Engineer: The target is a bacterial dCMP deaminase family protein.

Target sequence: MPDAATTGSSLPGAEKSGGSEPAKRLGWHEYFMSVAHLISRRATCTRGHIGAVIVKDHSILSTGYNGAPAGLPHCNDSNCRIYCSTHPDGTVEENCVNTIHAEINAIAQAAKHGVAIRDSDIYITASPCIHCLKVLINVGIKTIYYDKPYKIENINELLRLSGIRLVQVNMLNIEKA

Starting minibinder sequence: QSRSSGVSVSVDDERGTISIDATYSSDEDDLDRVMREDLRELEEALEESDADQVFHRITQREQ

Co-folded model of the target and the binder:
């Protein structure tokens, strides 16, 4: 018996539930998101720790976290470079120019190891920025699962136009690893 | 069939990769147990590795 159409937005909603009490059990989405959170702990960027895990057929194809390119000093080793842009209203936006985002690193690792990721899903500890989203669309990711929303309003139009799915994984009441 | 449930985690420091080879079952309680064991093993491997790029692979799910 399918569970509460658990995701409603999920094509194959084949879970079962029969429990009368809330279960602490991990499902596949929570498991892969937990892996992404563990991976994120490797990041040394002082501005945030993000992890990403690419999955197909319940197999992890690649992982990544945000950080400086391989072989370069880590951000917390005094190699943090911030580029600033001034908006017309005078506000300043700061962006790190030295780090590669977790989802891009996961894709780069897959390419490095010769692993095809077309038609896979990706689990990211935070929702992607618009630049990463464009890359995710082009590499053929079907569904992006995320834990923490980050400026999702900035990517809504591209999500609608592209048809790539963005789905939040509810990590409440799940003990972190 | 003598399929072992469990987790095997290996680290290749030269390539900077961590590989997880785990057997999962369709029993939800056993699946949860294996997943939690897997996460613990991965956490330990991440703390013990000094690789700059972590590449994690699970290569099987049976049944």
């Amino acid at each position: 018996m399918p569970d509460a159409a658990t995701t409603g937005s999920s094509l194959p909603g084949a879970e079962k539930s029969g429990g009368s009490e809330p279960a602490k059990r991990l499902g596949w989405h929570e498991y892969f998101m937990s892996v992404a959170h563990l991976i994120s702990r490797r990041a040394t960027c002082t501005r945030g720790h993000i992890g990403a895990v690419i999955v197909k057929d319940h197999s992890i194809l690649s992982t990544g976290y945000n950080g400086a390119p391989a072989g370069l000093p880590h951000c917390n080793d005094s190699n943090c470079r911030i580029y600033c842009s001034t908006h017309p209203d005078g506000t300043v936006e700061e962006n790190c120019v030295n780090t590669i985002h977790a989802e891009i690193n996961a894709i780069a690792q897959a390419a490095k190891h010769g692993v095809a990721i077309r038609d896979s899903d990706i689990y990211i500890t935070a929702s992607p920025c618009i630049h990463c989203l464009k890359v995710l669309i082009n590499v053929g990711i079907k569904t992006i699962y995320y834990d923490k929303p980050y400026k999702i309003e900035n990517i809504n139009e591209l999500l609608r136009l592209s048809g790539i799915r963005l789905v939040q994984v509810n990590m409440l009441n799940i003990e972190k690893a | 069939q003598s399929r072992s449930s469990g987790v095997s985690v290996s680290v290749d420091d030269e390539r900077g990769t961590i590989s997880i080879d785990a057997t999962y079952s369709s029993d939800e309680d056993d699946l949860d147990r294996v997943m939690r064991e897997d996460l613990r093993e991965l956490e330990e491997a991440l703390e013990e590795s000094d690789a700059d790029q972590v590449f994690h692979r699970i290569t099987q799910r049976e049944q």

Analyst: Every structure and binding outcome discussed here comes from computational prediction, not measurement.

Engineer: The first mutant carries M35→L and D38→H in the binder's helix. How does it fare?

Analyst: Predicted binding is essentially unchanged, so the starting design remains the baseline. Leucine lies against target L26, G27, W28 and Y31, just as methionine does. Histidine keeps the aspartate's contact with target Y31 but gives up its hydrogen bond, which suggests that bond is dispensable.

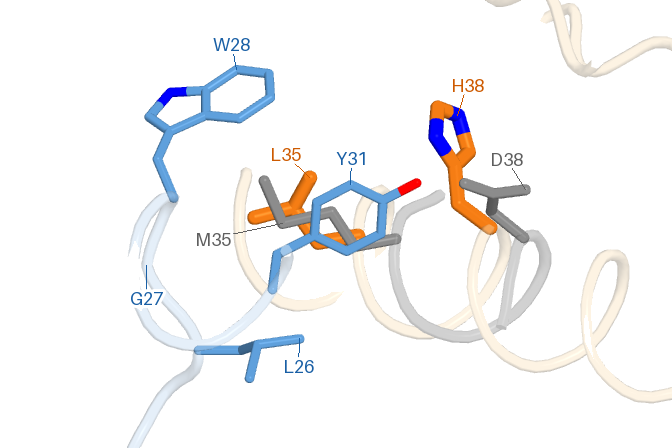
M35→L and D38→H beside target L26, G27, W28 and Y31, with old side chains gray, new ones orange and target residues blue. Here and below, any dashes link polar atoms that lie close in one sampled model; a bond that most other predictions lack is treated as absent in the text.

Engineer: What about M35→Q with Q60→M, in the binder's third strand?

Analyst: Predicted affinity is higher, and this becomes the baseline. Glutamine at 35 keeps target L26 and Y31 but loses G27 and W28. At 60, glutamine only grazes target S59, and methionine finds no consistent partner in this model. These contacts don't explain the gain, and neither mutation can take the credit alone.

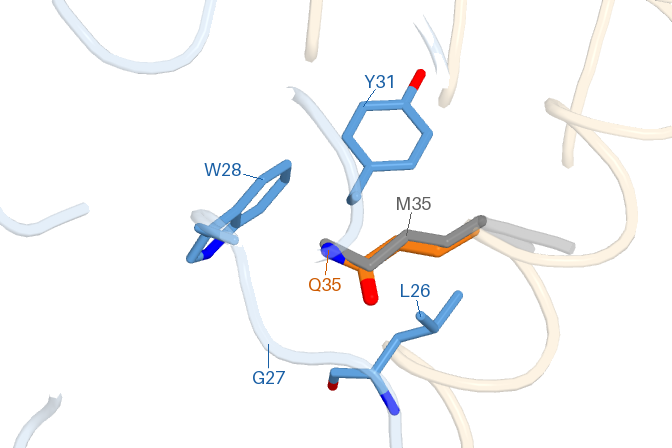
M35→Q with target L26, G27, W28 and Y31.

Engineer: What happens with A51→D in the loop after the helix and I58→F in the third strand?

Analyst: The pair is predicted to be deleterious and is dropped. Binder position 51 bonds to target R42 through its backbone with either side chain. Isoleucine at 58 touches target W28 and H58, whereas phenylalanine rests on target I60 and pairs with its backbone. The binder loop also gains hydrogen bonds, so the contacts offer no clear reason for the decline.

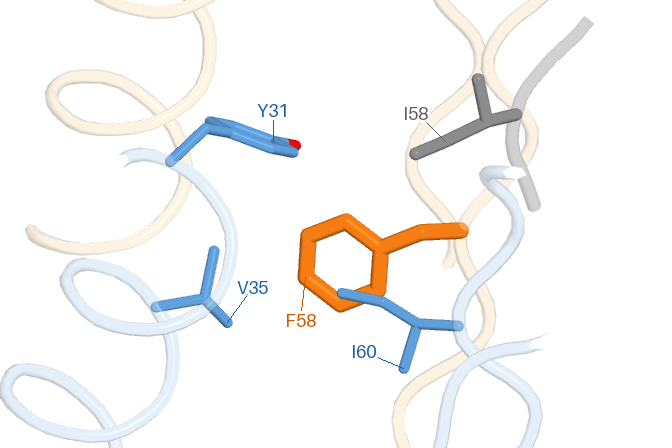
I58→F near target Y31, V35 and I60, with the old binder overlaid on the new pose.

Engineer: And D32→N in the helix, together with I58→V?

Analyst: Predicted binding is greatly reduced, so neither is kept. Binder D32 lies against target R25 and hydrogen-bonds to the backbone of target L26. Asparagine keeps the contact but loses the bond, perhaps because a neutral amide is a weaker acceptor than a carboxylate. Valine at 58 retains target W28, trades H58 for I60 and adds a backbone bond to S59. Either mutation could be responsible.

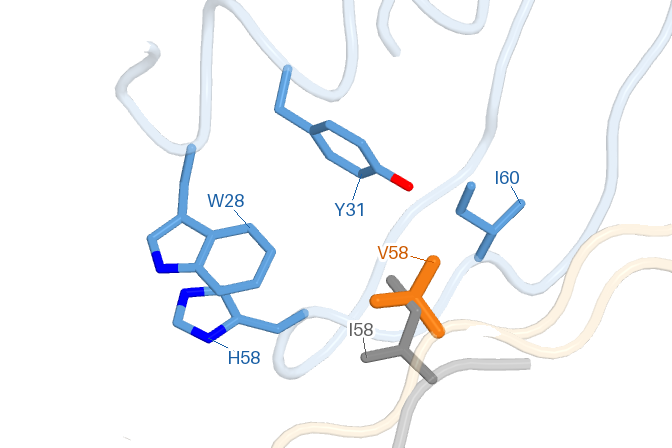
I58→V near target W28, Y31, H58 and I60, with the old binder overlaid on the new pose.

Engineer: How do the helix mutations D29→N and L42→H compare with the baseline?

Analyst: Predicted affinity is far lower, and the baseline stands. At binder position 29, a salt bridge with target R25 becomes a hydrogen bond. At 42, leucine covers target V35 and L38, while histidine reaches only L38. Removing a charge beside arginine and placing a polar ring on a hydrophobic patch are both plausible costs.

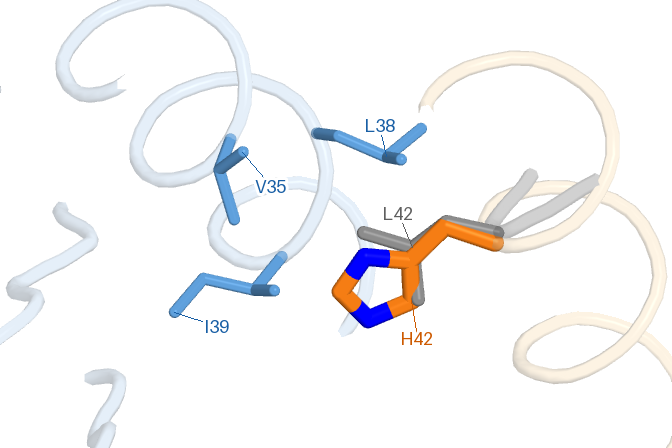
L42→H with target V35, L38 and I39.

Engineer: What do D38→V and the loop mutation R57→P do?

Analyst: Together they are predicted to be beneficial, and both enter the baseline. Valine stays against target Y31 without the aspartate's hydrogen bond, and a nonpolar side chain may suit that ring better. Arginine at 57 only skims target S59, and proline likewise skims I60 and L61. Proline might stiffen the loop, where binder Q53 gains a backbone bond to target Y65, but the two mutations' effects can't be separated.

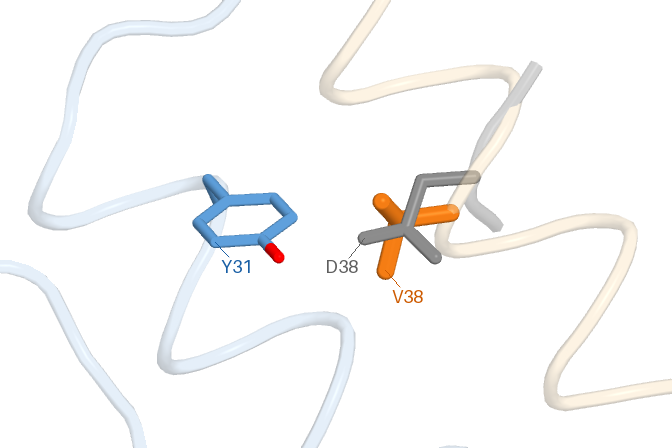
D38→V beside target Y31.

Engineer: Suppose the helix takes D32→G and R36→E.

Analyst: Predicted binding is reduced, and the mutant is set aside. Glycine loses the aspartate's bond to the backbone of target L26 and hardly reaches K24 or R25. Binder R36 bonds to the backbone of target K24 and leans on L26, while glutamate makes no lasting contact. The binder's grip on this target loop appears to loosen, and its D29 also loses the salt bridge to target R25.

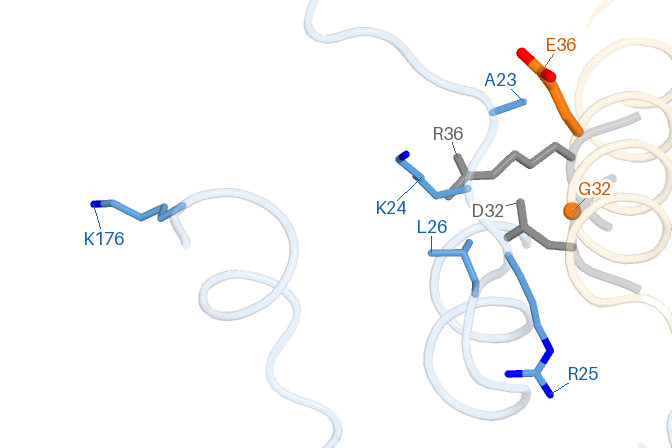
D32→G and R36→E with target K24, R25 and L26.

Engineer: What does D32→W do by itself?

Analyst: It is predicted to be deleterious, so aspartate stays. Tryptophan still touches target R25, but the bond to the L26 backbone disappears, as does the one from binder R36 to the backbone of target K24. Extra bulk seems a poor substitute for those polar links.

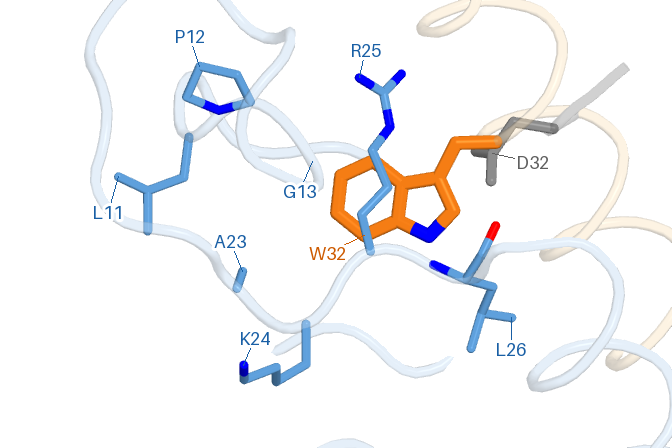
D32→W near target A23, K24, R25 and L26.

Engineer: How about Q35→M with the loop mutation Q53→N?

Analyst: This mutant is predicted to be neutral and isn't adopted. Methionine regains target W28 while keeping L26 and Y31. The shorter asparagine preserves the binder's backbone bonds to target Y65 and Q109, but loses glutamine's side-chain bond to Y65 and its packing against Y65 and N105. Both changes may be minor, or they may cancel.

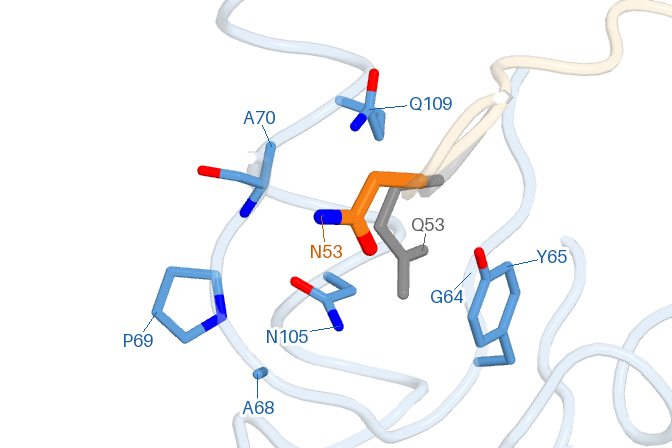
Q53→N with target Y65, N105 and Q109.

Engineer: What follows from V54→A in the loop plus M60→Q?

Analyst: Predicted affinity is lower, and both are discarded. In the current baseline, binder M60 nestles against target W28 and Y31 and makes a backbone bond to S59, whereas glutamine merely brushes W28 and H58. At 54, valine has marginal contact with target R42 and T63, and alanine with T63 alone. Losing methionine's fit against the aromatic rings is a reasonable explanation, though the alanine may contribute.

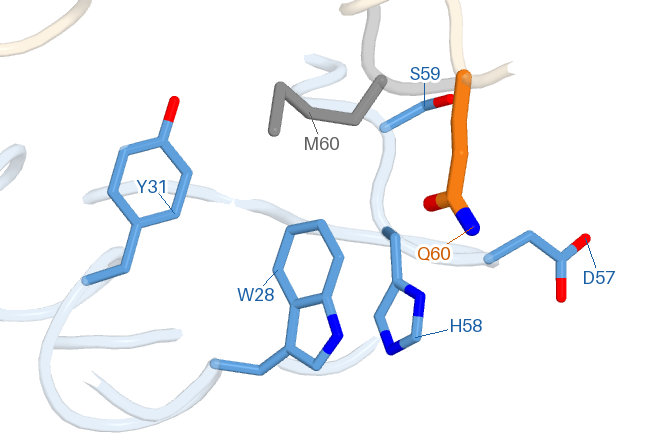
M60→Q with target W28, Y31, H58 and S59.

Engineer: And L42→E with S49→T, just past the helix?

Analyst: They are predicted to be strongly deleterious and aren't carried forward. Glutamate still meets target L38, as leucine does, but brings a charge to a hydrophobic surface, which is probably costly. Threonine loses serine's backbone bond to target R42. The binder also shifts on the target, with its V38 leaving target Y31 and its L39 leaving target L38.

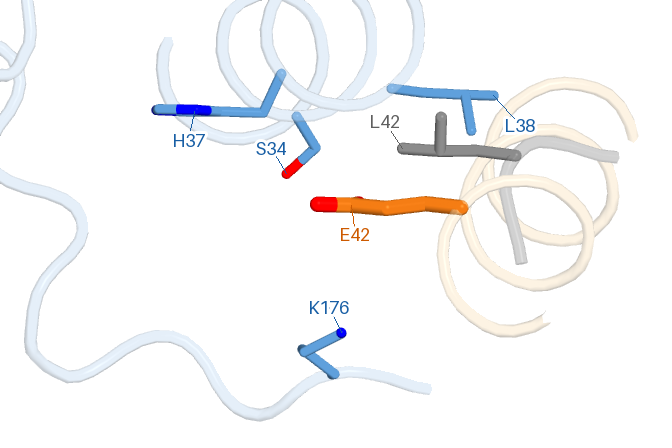
L42→E near target S34, H37 and L38, with the old binder overlaid on the new pose.

Engineer: What if Q53→N is paired with R15→G, in an earlier binder loop?

Analyst: Predicted binding is about the same, so the baseline holds. Arginine at 15 has only a glancing contact with target H113, and glycine has no stable one. Asparagine again keeps the backbone bonds to target Y65 and Q109 while shedding glutamine's other contacts, suggesting that the side chain at 53 matters little.

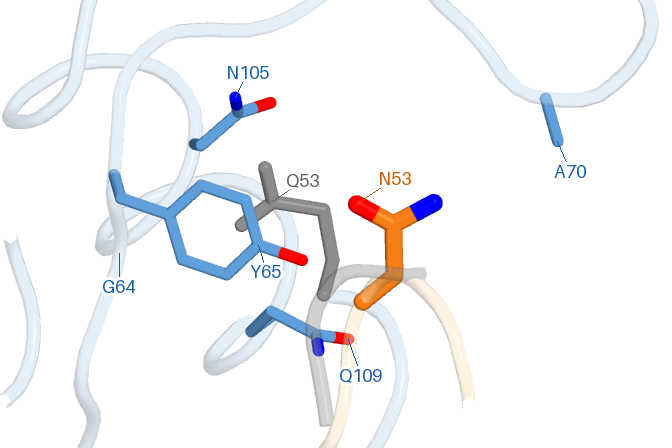
Q53→N near target Y65, A70, N105 and Q109.

Engineer: What is the effect of L31→E, early in the helix?

Analyst: Predicted affinity is lower, so leucine is retained. Both side chains lie against target W28, and glutamate even adds a hydrogen bond to it. That bond probably fails to repay the cost of stripping water from a carboxylate beside the large indole ring. Farther away, binder F55 exchanges target Q109 and H113 for I39 and T63.

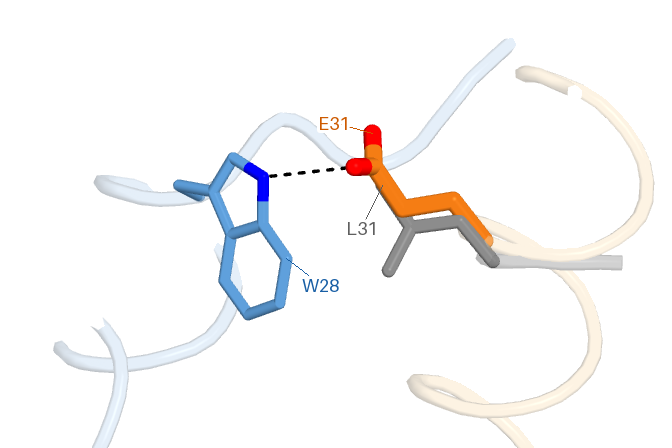
L31→E beside target W28.

Engineer: How does D32→V fare?

Analyst: Predicted binding is reduced, and valine is not kept. It touches target R25, but its side chain cannot bond to the L26 backbone, and binder R36 again loses its bond to target K24. Asparagine, glycine, tryptophan and valine all forfeit this position's bond to L26, which points to a specific role for aspartate.

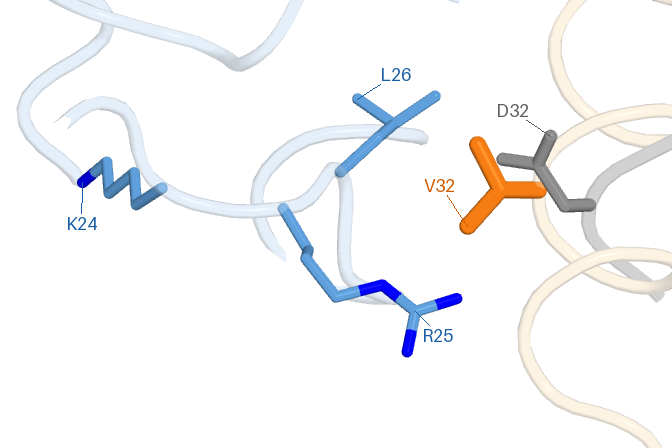
D32→V with target K24, R25 and L26.

Engineer: What about H56→V, in the loop leading to the third strand?

Analyst: Predicted binding is improved, making this the new baseline. Histidine contacts target I39, while valine contacts both I39 and T63 and forms a backbone hydrogen bond to T63. Nearby, binder V54 gains backbone bonds to target Y65 and Q109, although binder Q53 loses its own to Y65. Valine favors an extended backbone, which may help the loop settle along the target's strand.

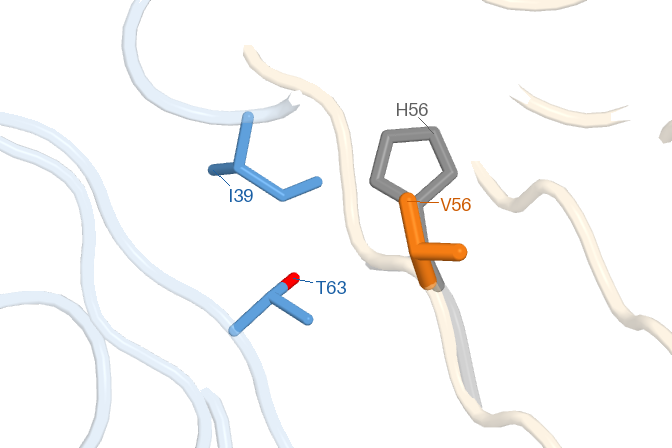
H56→V with target I39 and T63.

Engineer: What comes of V56→K with M60→D?

Analyst: Predicted affinity is much lower, and the baseline is unaltered. Lysine leaves valine's site at target I39 and T63 to touch S59 and pair with the I60 backbone. Aspartate loses methionine's hold on target W28, Y31 and S59. The binder moves, and its V54 loses the bonds to target Y65 and Q109. Charge seems unwelcome at one or both of these positions.

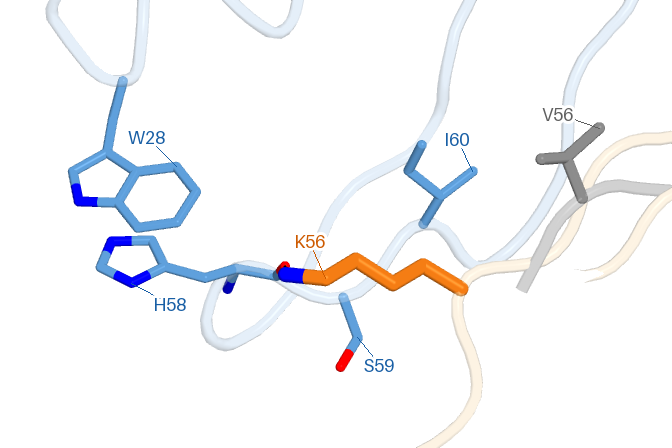
V56→K near target W28, H58, S59 and I60, with the old binder overlaid on the new pose.

Engineer: And Q53→M with F55→Y, both in the loop?

Analyst: The combination is predicted to be neutral and is left out. Glutamine at 53 now touches target A70, whereas methionine touches Y65. Tyrosine keeps phenylalanine's contacts with target S62, Q109 and H113 and adds a hydrogen bond to the L61 backbone. The shared aromatic ring may be what counts.

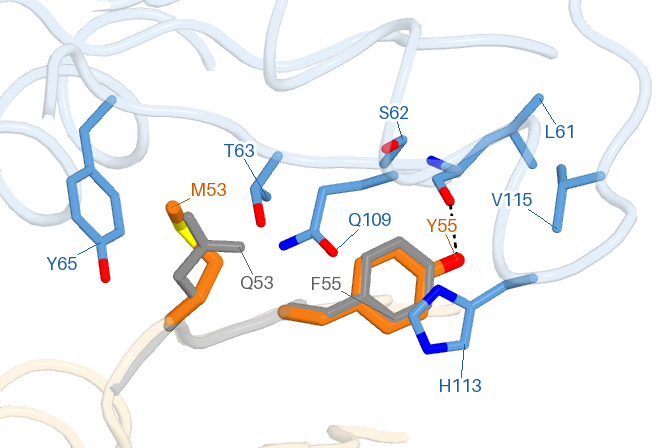
Q53→M and F55→Y with target L61, S62, Y65, Q109 and H113.

Engineer: What does Q35→L do in the helix?

Analyst: Predicted affinity is effectively unchanged, so glutamine remains. Leucine keeps target Y31 and swaps L26 for W28, while binder M60 loses target Y31 and picks up H58. Position 35 appears to accept methionine, glutamine or leucine about equally.

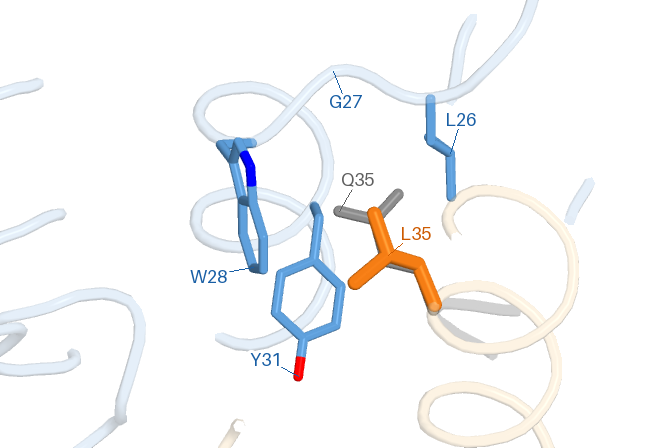
Q35→L with target L26, G27, W28 and Y31.

Engineer: Which design is best overall?

Analyst: The one carrying M35→Q, D38→V, H56→V, R57→P and Q60→M, whose predicted binding is greatly improved over the start, with a confidently modelled interface.

Final sequence: QSRSSGVSVSVDDERGTISIDATYSSDEDDLDRVQREVLRELEEALEESDADQVFVPITMREQ

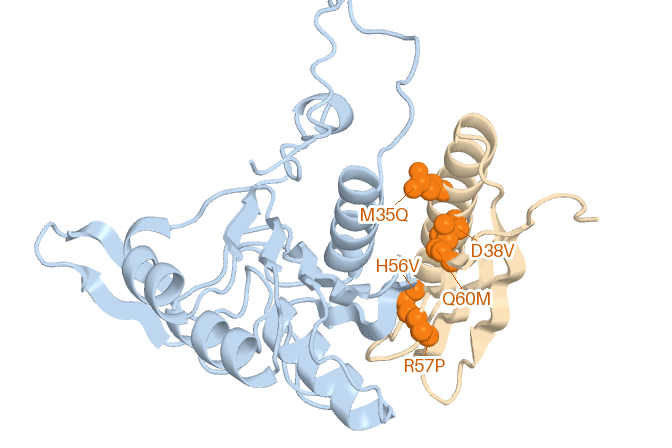
The final complex, with the target pale blue, the binder pale orange and side chains that differ from the start as orange spheres.

Engineer: What does this target want from a binder?

Analyst: The predictions favor a helix with polar anchors and a hydrophobic face. Binder E28 and D29 pair with target R25, while binder D32 and R36 hold the backbone of that target loop. Binder L31 and V38 supply nonpolar contact with target W28 and Y31, respectively. Binder L39, L42 and L46 cover the target helix around L38, and binder E43 pairs with target R41, although binder positions 28, 39, 43 and 46 are never varied.

Beyond the helix, they favor backbone hydrogen bonds supported by nonpolar side chains: valine at 56 against target I39 and T63, probably an aromatic ring at 55 near target H113, and methionine at 60 against target W28 and Y31. Support for binder V38, V54, P57, I58 and M60 comes only from paired mutations. Positions 35 and 53 appear tolerant.

The predictions argue against replacing binder D32 or putting an acid at 31 and, less directly, against polar residues at 42 and charges at 56 or 60. An added side-chain hydrogen bond does not by itself raise predicted affinity.